Interface mutations in a minibinder against methylated-DNA--protein-cysteine methyltransferase

The surface covered on this bacterial methylated-DNA--protein-cysteine methyltransferase consists of a helical stretch bearing both nonpolar and acidic side chains, neighbouring loops and a strand lysine. A 92-residue minibinder meets it with three strands and a loop. All structures and effects described here are computed, and none has been confirmed by experiment.

Target sequence: MMKYRYEIKTPLGIITLVEMSHKISHIYYGIKKDFLKIMIQKTPLLELTEIQILEYFEGTRKSFSLPLLLEGTIFQKKVWQALQTIPYGETKSYGQIAKEIGCDKAVRAVGGANHNNPIAIVVPCHRVIGANGKLTGYNGGLEKKEFLLKLEKAL

Starting binder sequence: MTLEEYFKHVKGEIFRPLNKEAQKFFEELDKEIKKLKPRLKLGDGFVRKNKETGLYRVAVVLYDSETKEEIALVADLEPSATIEEIAEKLLQ

Folding the sequences together gives this model.
């Protein structure tokens, strides 16, 4: 299996991009030990991904066009697919996502799947908030979630 | 019209669909790709001049309406390549 990683500098610090089999499999904050053995190489896809992420932080890009590899349970994929329908600058509650995927009583499980999103920013888990408007749980910290929402003018 | 002719008066090394100066190139490339594979639509990409080799790297993300997936394709091309040649090489 062909795997590559590349680190980029952003206003939120280092973000690591991972490509597997010609698709983006992960985008995460900082450096993760489990990925250190993946070859460092700026492939054309990782270059395009870097370009789109940096345009997003500059405020000129509001949506992404990238091939994604989302591996997970059927339930996780339903959640992550529903996240991708949330427009830039908008938010949804965990309950709204649960209802959209046909599992209105699975709100806590939606929160778990949202937290385990492997592709930060591009799959917009930061756009899901509590029904009362409070920011809860974000893999990377609530400061980053708040930053992204303010950048999008969703707060 | 050749690849270099689209960009001969454009500053910079990387050209993007959102750049006004590159818009004609990407619109014509999308049309040519659709001629070869009507189900594909160009969503994003870049063109990069390589000053050391003289080649142009053309990278695109295409949306496939049948699989509902995106595909990233790349080709390194001579400055003299036409839109038709670029589309053919990307899709081979």
């Amino acid at each position: 299996m062909m795997k590559y990683r590349y680190e980029i500098k952003t206003p939120l610090g280092i973000i690591t991009l991972v490509e597997m089999s010609h698709k983006i499999s992960h985008i995460y904050y900082g450096i993760k030990k489990d990925f250190l053995k993946i070859m460092i190489q700026k492939t054309p896809l990782l270059e395009l991904t870097e370009i789109q992420i940096l345009e997003y932080f500059e405020g000129t890009r509001k949506s992404f066009s990238l091939p994604l590899l989302l591996e997970g349970t059927i339930f996780q994929k339903k959640v992550w697919q529903a996240l991708q329908t949330i427009p830039y600058g908008e938010t949804k509650s965990y309950g709204q996502i649960a209802k959209e995927i046909g599992c209105d009583k699975a709100v806590r499980a939606v929160g778990g799947a949202n937290h385990n999103n492997p592709i930060a920013i591009v799959v917009p888990c930061h756009r899901v908030i509590g029904a009362n408007g409070k920011l809860t749980g974000y893999n990377g910290g609530l400061e980053k979630k708040e930053f992204l929402l303010k950048l999008e003018k969703a707060l | 019209m050749t690849l270099e002719e689209y960009f001969k008066h454009v500053k910079g090394e990387i050209f993007r669909p959102l750049n006004k100066e590159a818009q004609k190139f990407f619109e014509e490339l999308d049309k040519e790709i659709k001629k070869l594979k009507p189900r594909l639509k160009l969503g994003d990409g870049f063109v990069r001049k390589n000053k050391e080799t003289g080649l142009y790297r053309v990278a695109v993300v295409l949306y496939d309406s049948e699989t509902k997936e995106e595909i990233a394709l790349v080709a390194d091309l001579e400055p003299s390549a036409t839109i038709e040649e670029i589309a053919e090489k990307l899709l081979q």

Each candidate carries binder mutations and is compared with the parent sequence, the best design up to that point.

The first candidate combines p.Arg57Phe and p.Val61Tyr on the second strand, where Arg57 rests against target Pro44 and Val61 against target Leu48 and Pro67. Predicted binding with this pair worsens sharply. No reliable bound arrangement emerges. Tyrosine may be too large for the space valine occupies, although its effect cannot be separated from the loss of arginine.

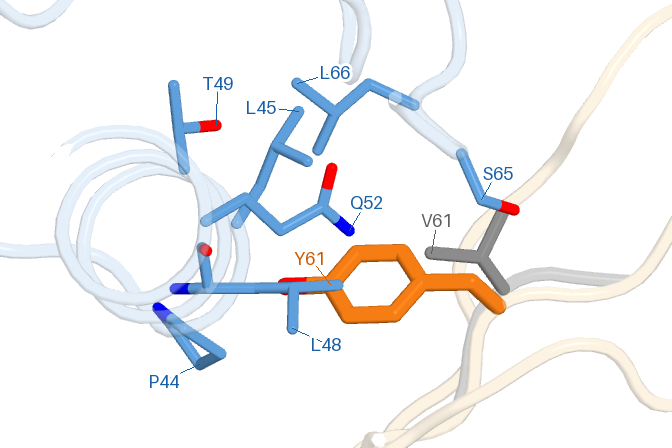
Binder p.Val61Tyr on the parent pose, with the old side chain gray, the new one orange and target residues, including Leu48, Gln52 and Leu66, blue. Only one of the repeated predictions is pictured each time, with dashes for its possible hydrogen bonds; the discussion ignores those that don't recur across predictions.

Mutations p.Arg48Asp and p.Glu69Gln replace two salt-bridging residues: Arg48 pairs with target Glu47, and Glu69 with target Lys23. In modelled binding, the variant is severely impaired. Its position on the target is uncertain. A plausible cause is that both charge pairs are removed while aspartate brings a negative charge toward target Glu47.

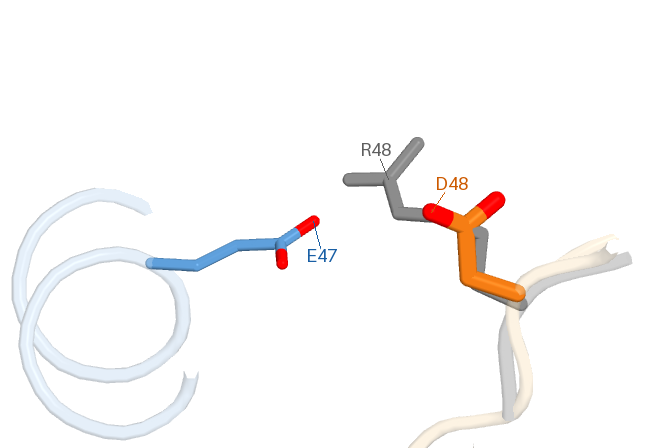
Binder p.Arg48Asp on the parent pose, beside target Glu47.

The next candidate pairs p.Asp44Thr with p.Arg57Phe. On the first strand, Asp44 forms a hydrogen bond with target Gln52 and a salt bridge with target Arg61, while binder Arg57 touches target Pro44. The computed change in binding is a large decrease. The binder cannot be placed with confidence. Threonine has no charge to sustain the bridge, which may contribute.

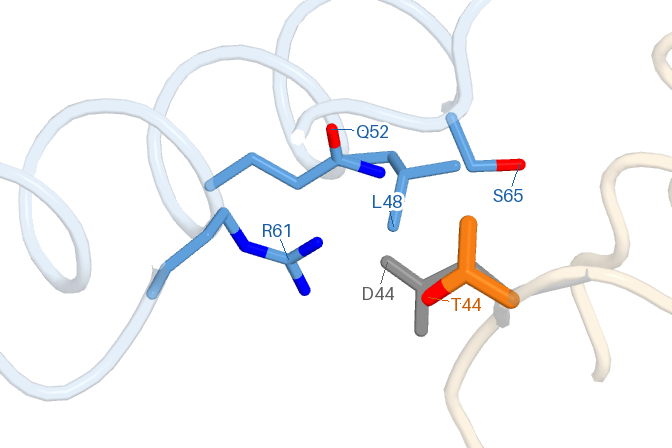
Binder p.Asp44Thr on the parent pose, near target Gln52, Arg61 and Ser65.

Also on the first strand, p.Gly45Val and p.Arg48His replace a glycine that grazes target Leu48 and the arginine paired with target Glu47. Together they greatly weaken predicted binding. No dependable complex results. Histidine is shorter than arginine and mostly neutral, so it probably pairs poorly with glutamate, and valine may crowd the glycine site.

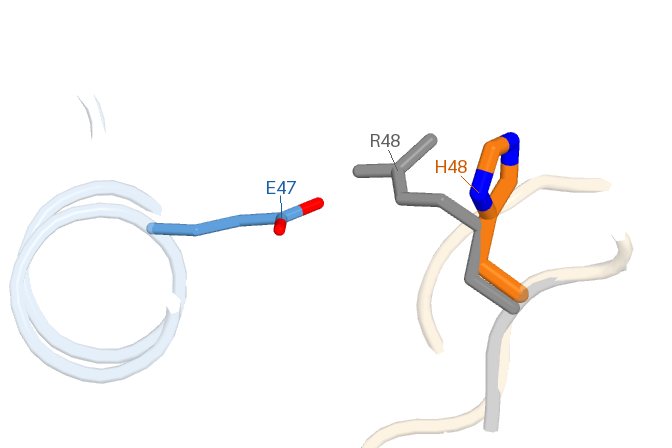
Binder p.Arg48His on the parent pose, beside target Glu47.

Mutations p.Val61Leu and p.Glu70Lys come next. Val61 touches target Leu48 and Pro67, while third-strand Glu70 lies along target Ser65, Leu66 and Pro67, hydrogen bonding to the serine and the leucine backbone. In complex with the target, this variant is predicted to bind more favorably than the parent sequence, and both mutations are carried forward.

Both new residues rest on target Pro67, which binder Ala72 leaves. Binder Arg57 gains a salt bridge with target Glu47, Ala59 meets target Leu48, and Arg16 adds packing against target Glu55. The benefit may therefore come from a resettling of the interface that outweighs the lost hydrogen bonds.

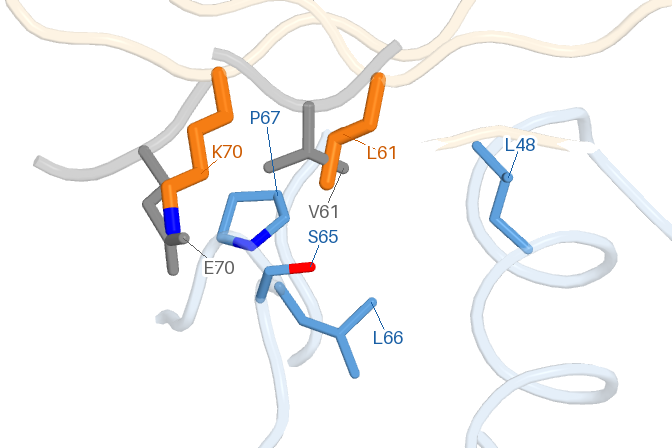
Binder p.Glu70Lys and p.Val61Leu with target Leu48, Ser65, Leu66 and Pro67.

In the new parent sequence, p.Ile14Ala shortens a loop residue that brushes target Ile51, and p.Arg57Glu reverses a charge paired with target Glu47. Binding with these mutations is predicted to worsen greatly. The model finds no trustworthy placement. Repulsion between the two glutamates is a likely contributor.

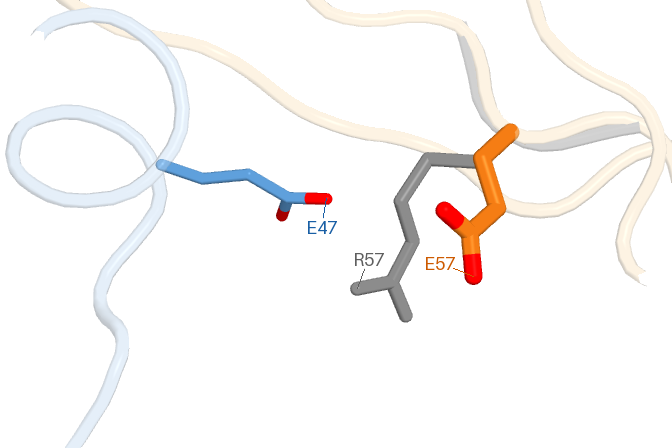
Binder p.Arg57Glu on the parent pose, beside target Glu47.

Another candidate carries p.Phe46His and p.Ala72Trp. First-strand Phe46 covers target Glu47, Leu48 and Ile51, and third-strand Ala72 sits against target Pro44 and Leu45. In terms of predicted binding, the variant is heavily impaired. Its bound geometry is unresolved. Histidine may be too polar for the patch, and tryptophan too bulky for a space that holds a methyl group.

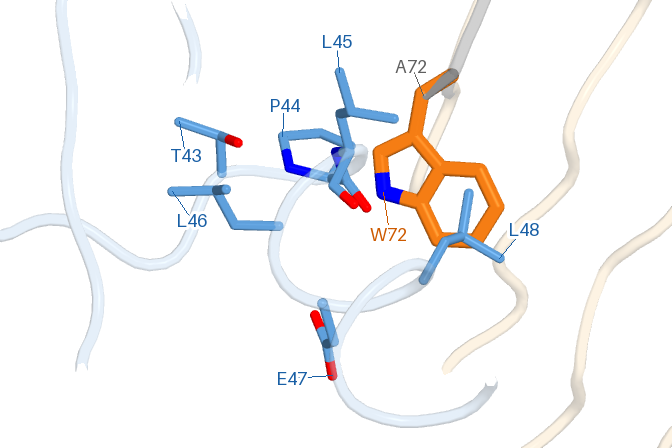
Binder p.Ala72Trp on the parent pose, near target Pro44, Leu45 and Leu48.

With p.Phe46Met and p.Val60Leu, the ring over target Glu47, Leu48 and Ile51 changes alongside a second-strand valine that only skims target Leu48. The modelled effect on binding is a large decrease. No new contacts can be assigned reliably. Both replacements remain nonpolar, which suggests a problem of shape or flexibility at one or both sites.

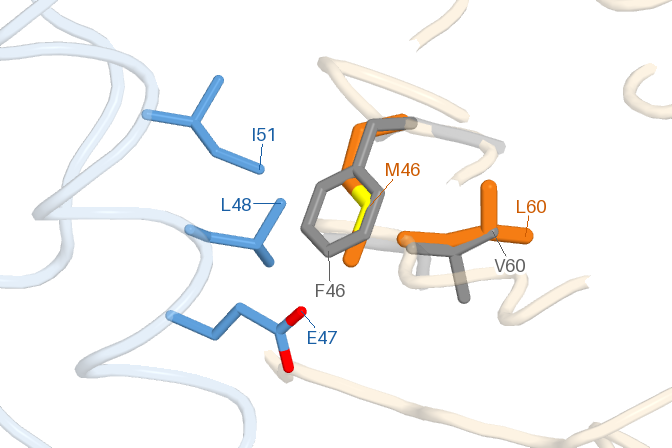
Binder p.Phe46Met and p.Val60Leu with target Glu47, Leu48 and Ile51.

Mutations p.Arg57Tyr and p.Lys70Tyr replace an arginine bridging to target Glu47 and the lysine resting on target Pro67. The pair weakens computed binding. Tyr70 spreads over target Ser65, Leu66 and Pro67, but Tyr57 hardly reaches target Pro44, and binder Arg16, Ala59 and Ala72 each lose packing. The wider loop contact apparently fails to repay these losses and the missing salt bridge.

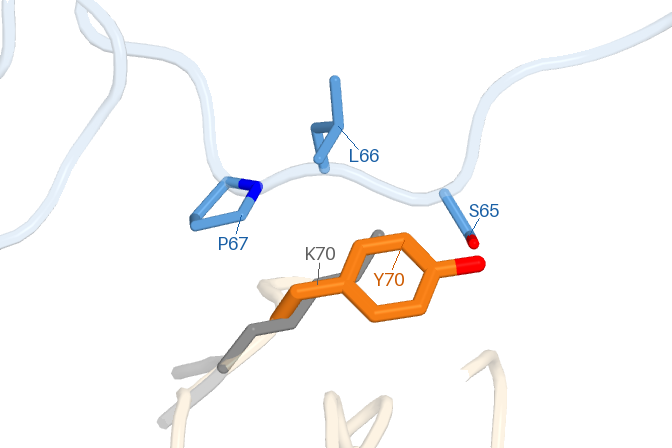
Binder p.Lys70Tyr with target Ser65, Leu66 and Pro67.

The following candidate combines p.Arg16Ser and p.Val74Gly. Loop residue Arg16 lies against target Ile51 and Glu55, forming a salt bridge with the latter, and third-strand Val74 touches target Pro44. In the modelled complex, the variant is expected to bind far more favorably than the parent sequence, which it replaces.

Ser16 hydrogen bonds to target Glu55, while Gly74 keeps only a glancing contact with target Pro44. Binder Ile14 now settles on target Ile51, and Leu18 on target Glu55 and Arg61. Removing the long arginine may let the loop fit more closely, although neither mutation is tested alone.

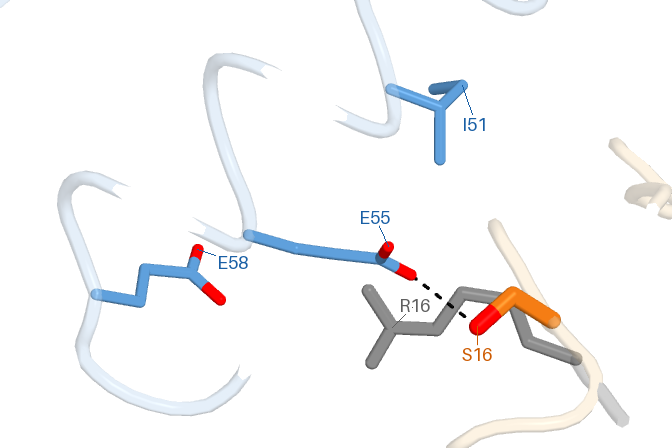
Binder p.Arg16Ser with target Ile51, Glu55 and Glu58.

Mutations p.Leu18Asn and p.Ala59Asp alter the loop leucine lying against target Glu55, Thr60 and Arg61 and the second-strand alanine on target Leu48. Expected binding with this pair worsens sharply. Asn18 has no stable contact, and Asp59 presses against target Pro44, Glu47 and Leu48. Lost nonpolar packing and repulsion from target Glu47 probably outweigh a new hydrogen bond from binder Asp44 to target Ser65.

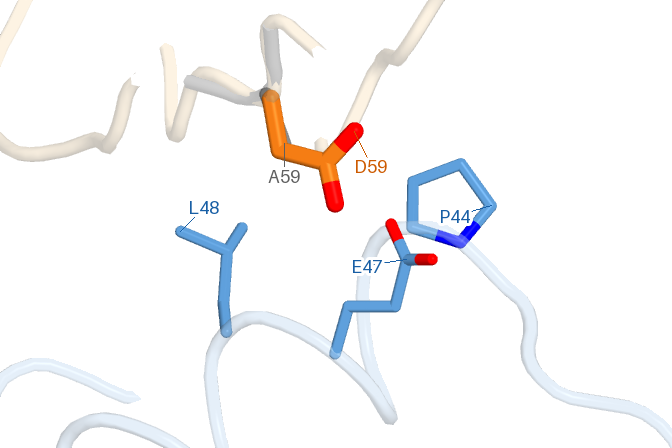
Binder p.Ala59Asp with target Pro44, Glu47 and Leu48.

The adjacent mutations p.Gly45Met and p.Phe46His replace the glycine at the edge of target Leu48 and the ring covering target Glu47, Leu48 and Ile51. In predicted binding, this variant is strongly impaired. Met45 still only grazes target Leu48, and His46 leaves that leucine while hydrogen bonding to target Glu47. Binder Ser16 and Leu18 also lose contacts. A polar bond appears to be a poor exchange for nonpolar coverage here, though methionine may share responsibility.

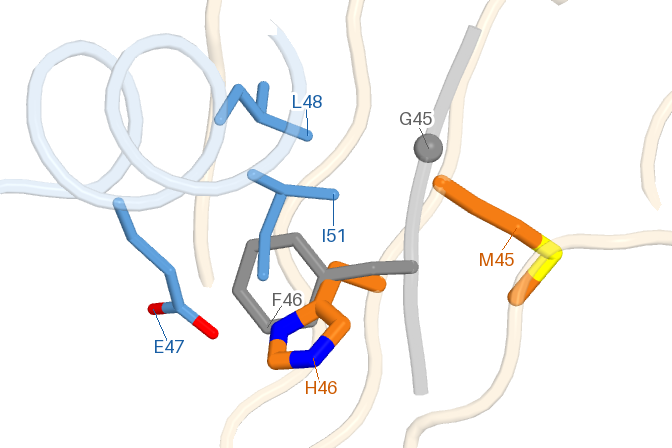
Binder p.Phe46His and p.Gly45Met with target Glu47, Leu48 and Ile51.

Next, p.Arg48Pro accompanies p.Ala59Phe. Arg48 bridges to target Glu47 and Glu50 near the like-charged target Lys42, and Ala59 touches target Leu48. The calculated change in binding is a steep decrease. No convincing docked structure is obtained. Proline removes the charge and may disrupt the strand's backbone hydrogen bonding, while phenylalanine may overfill the alanine site.

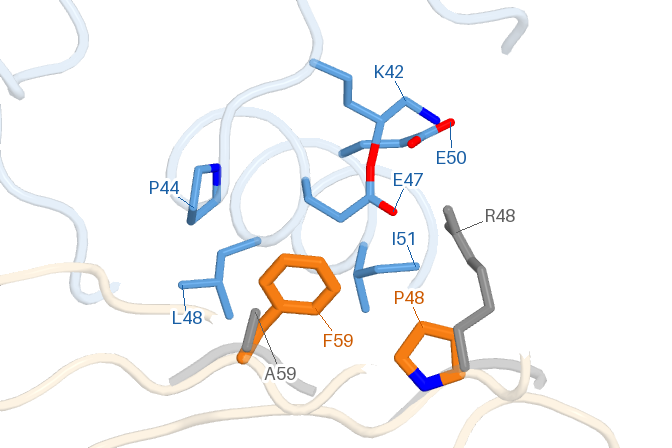
Binder p.Ala59Phe and p.Arg48Pro with target Lys42, Glu47, Leu48 and Glu50.

Mutations p.Ser16Asn and p.Val60Lys replace the serine bonded to target Glu55 and the valine in marginal contact with target Leu48. They weaken modelled binding. Asn16 keeps the hydrogen bond, and Lys60 has no lasting target partner. Binder Arg57 and Ala72 gain contacts, but Leu18 leaves target Glu55 and Arg61, and Asp44 loses its bond to target Gln52. These indirect losses may explain the decline.

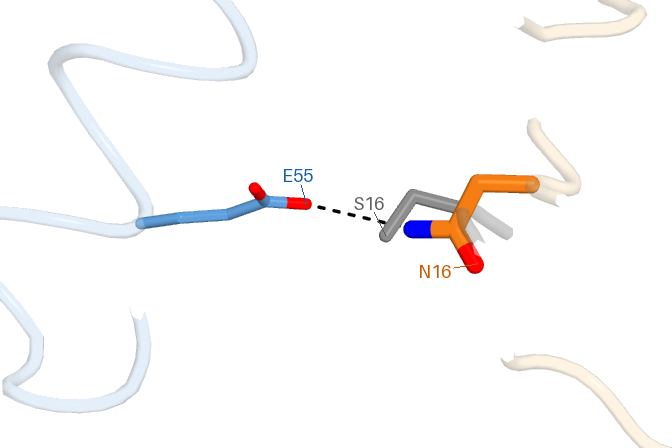
Binder p.Ser16Asn with target Glu55.

In the candidate with p.Ala59Leu and p.Lys70Trp, larger side chains replace the alanine on target Leu48 and the lysine now against target Leu66 and Pro67. This variant is predicted to bind less favorably than the parent sequence. Leu59 reaches target Pro44, Glu47 and Leu48, whereas Trp70 touches only target Pro67. Binder Phe46 trades target Glu47 for Gln52 and Glu55, and binder Leu18 loses packing, suggesting that the added bulk shifts the interface.

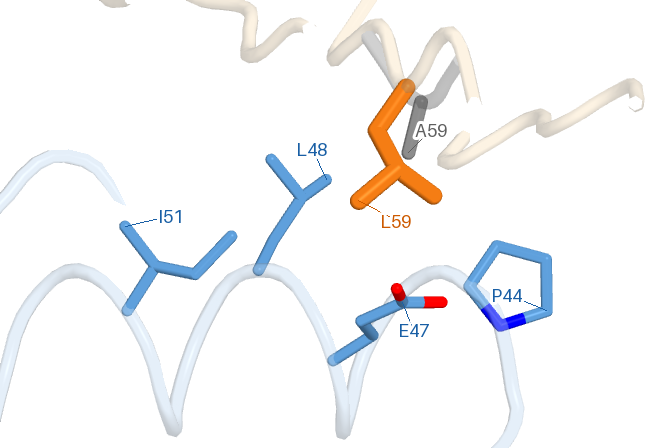
Binder p.Ala59Leu with target Pro44, Glu47, Leu48 and Ile51.

Mutations p.Ser16Thr and p.Phe46Leu change the hydrogen-bond partner of target Glu55 and the ring over target Glu47, Leu48 and Ile51. Predicted binding with this pair holds about level, and the parent sequence is retained. Both new residues reproduce the old contacts. A small hydroxyl-bearing residue and a branched nonpolar one thus seem adequate at these respective sites.

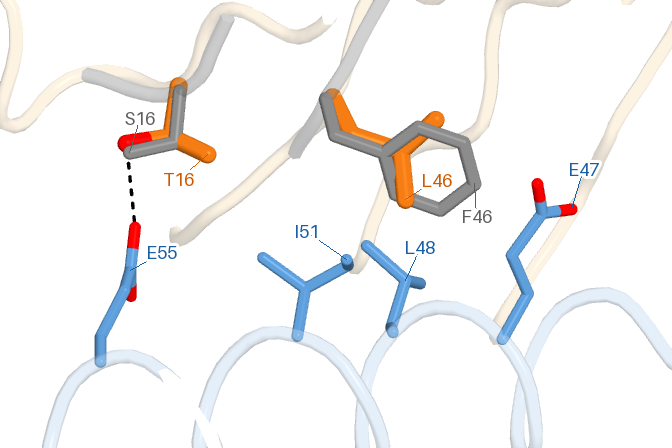
Binder p.Phe46Leu and p.Ser16Thr with target Glu47, Leu48, Ile51 and Glu55.

A further candidate carries p.Lys49Arg and p.Lys70Thr. First-strand Lys49 has no persistent target contact, while Lys70 lies against target Leu66 and Pro67. In computed binding, the variant is improved, and it becomes the parent sequence. Arg49 likewise lacks a stable target partner, and Thr70 rests on target Pro67. Binder Asp44 gains a hydrogen bond to target Ser65, while Arg48 loses its bridge to target Glu50. The compact threonine may ease the approach to the target loop, but the contacts do not establish which mutation helps.

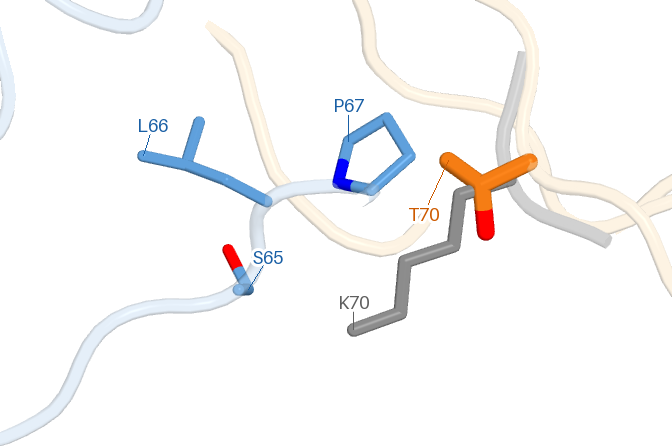
Binder p.Lys70Thr with target Ser65, Leu66 and Pro67.

Mutations p.Leu18Asn and p.Val60Tyr replace the leucine against target Glu55 and Arg61 and the valine that skims target Leu48. The predicted change in binding is a decrease. Neither new residue holds a target contact, and binder Ala59 leaves target Leu48, although Leu61 gains target Pro67. Loss of the loop leucine's packing is a plausible cause, with a possible indirect contribution from tyrosine.

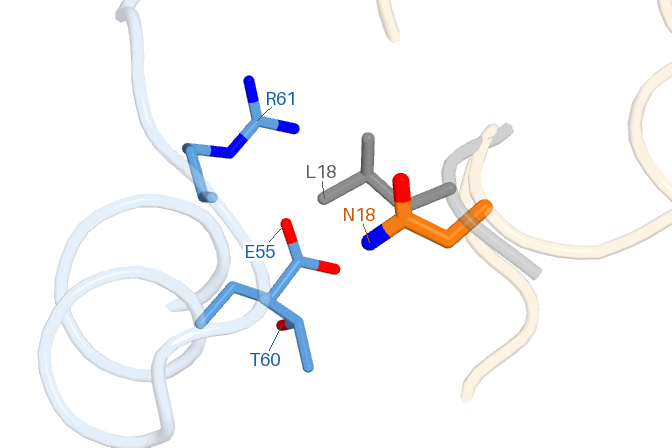
Binder p.Leu18Asn with target Glu55, Thr60 and Arg61.

The best design overall carries p.Arg16Ser, p.Lys49Arg, p.Val61Leu, p.Glu70Thr (by way of lysine) and p.Val74Gly. It is predicted to bind far better than the starting sequence, and its interface is modelled with confidence.

Final binder sequence: MTLEEYFKHVKGEIFSPLNKEAQKFFEELDKEIKKLKPRLKLGDGFVRRNKETGLYRVAVLLYDSETKETIALGADLEPSATIEEIAEKLLQ

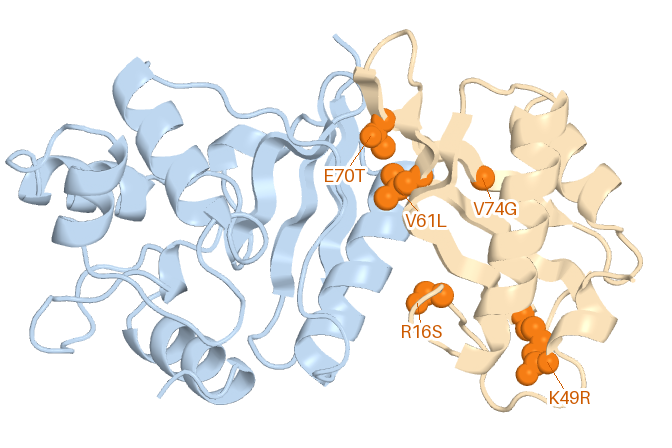
The whole final complex, with the target pale blue, the binder pale orange and side chains that differ from the start shown as orange spheres.

Because all mutations come in pairs, preferences at single positions are inferences. The predictions favor a closely fitted nonpolar centre. Phenylalanine or leucine at binder position 46 covers target Leu48 and Ile51, supported by binder Ile14, Ala59 and Leu61, while a small Ala72 meets target Pro44 and Leu45. In the binder loop, they favor serine or threonine at position 16 to hydrogen bond with target Glu55, and leucine at 18 against target Glu55 and Arg61. A compact Thr70 suits target Pro67, and binder position 74 appears to need no side chain.

Around this centre, the predictions favor complementary charges: binder Asp44 with target Arg61, Arg57 with target Glu47, and Glu69 with target Lys23. Asp44 also hydrogen bonds to target Gln52 and Ser65. Keeping binder Arg48 is favored too, although its final contact, near the like-charged target Lys42, does not explain why. The predictions disfavor acidic residues near target Glu47, histidine at binder position 46, asparagine at 18, larger residues at 45, 59 and 60, and aromatic rings at 57, 61, 70 and 72.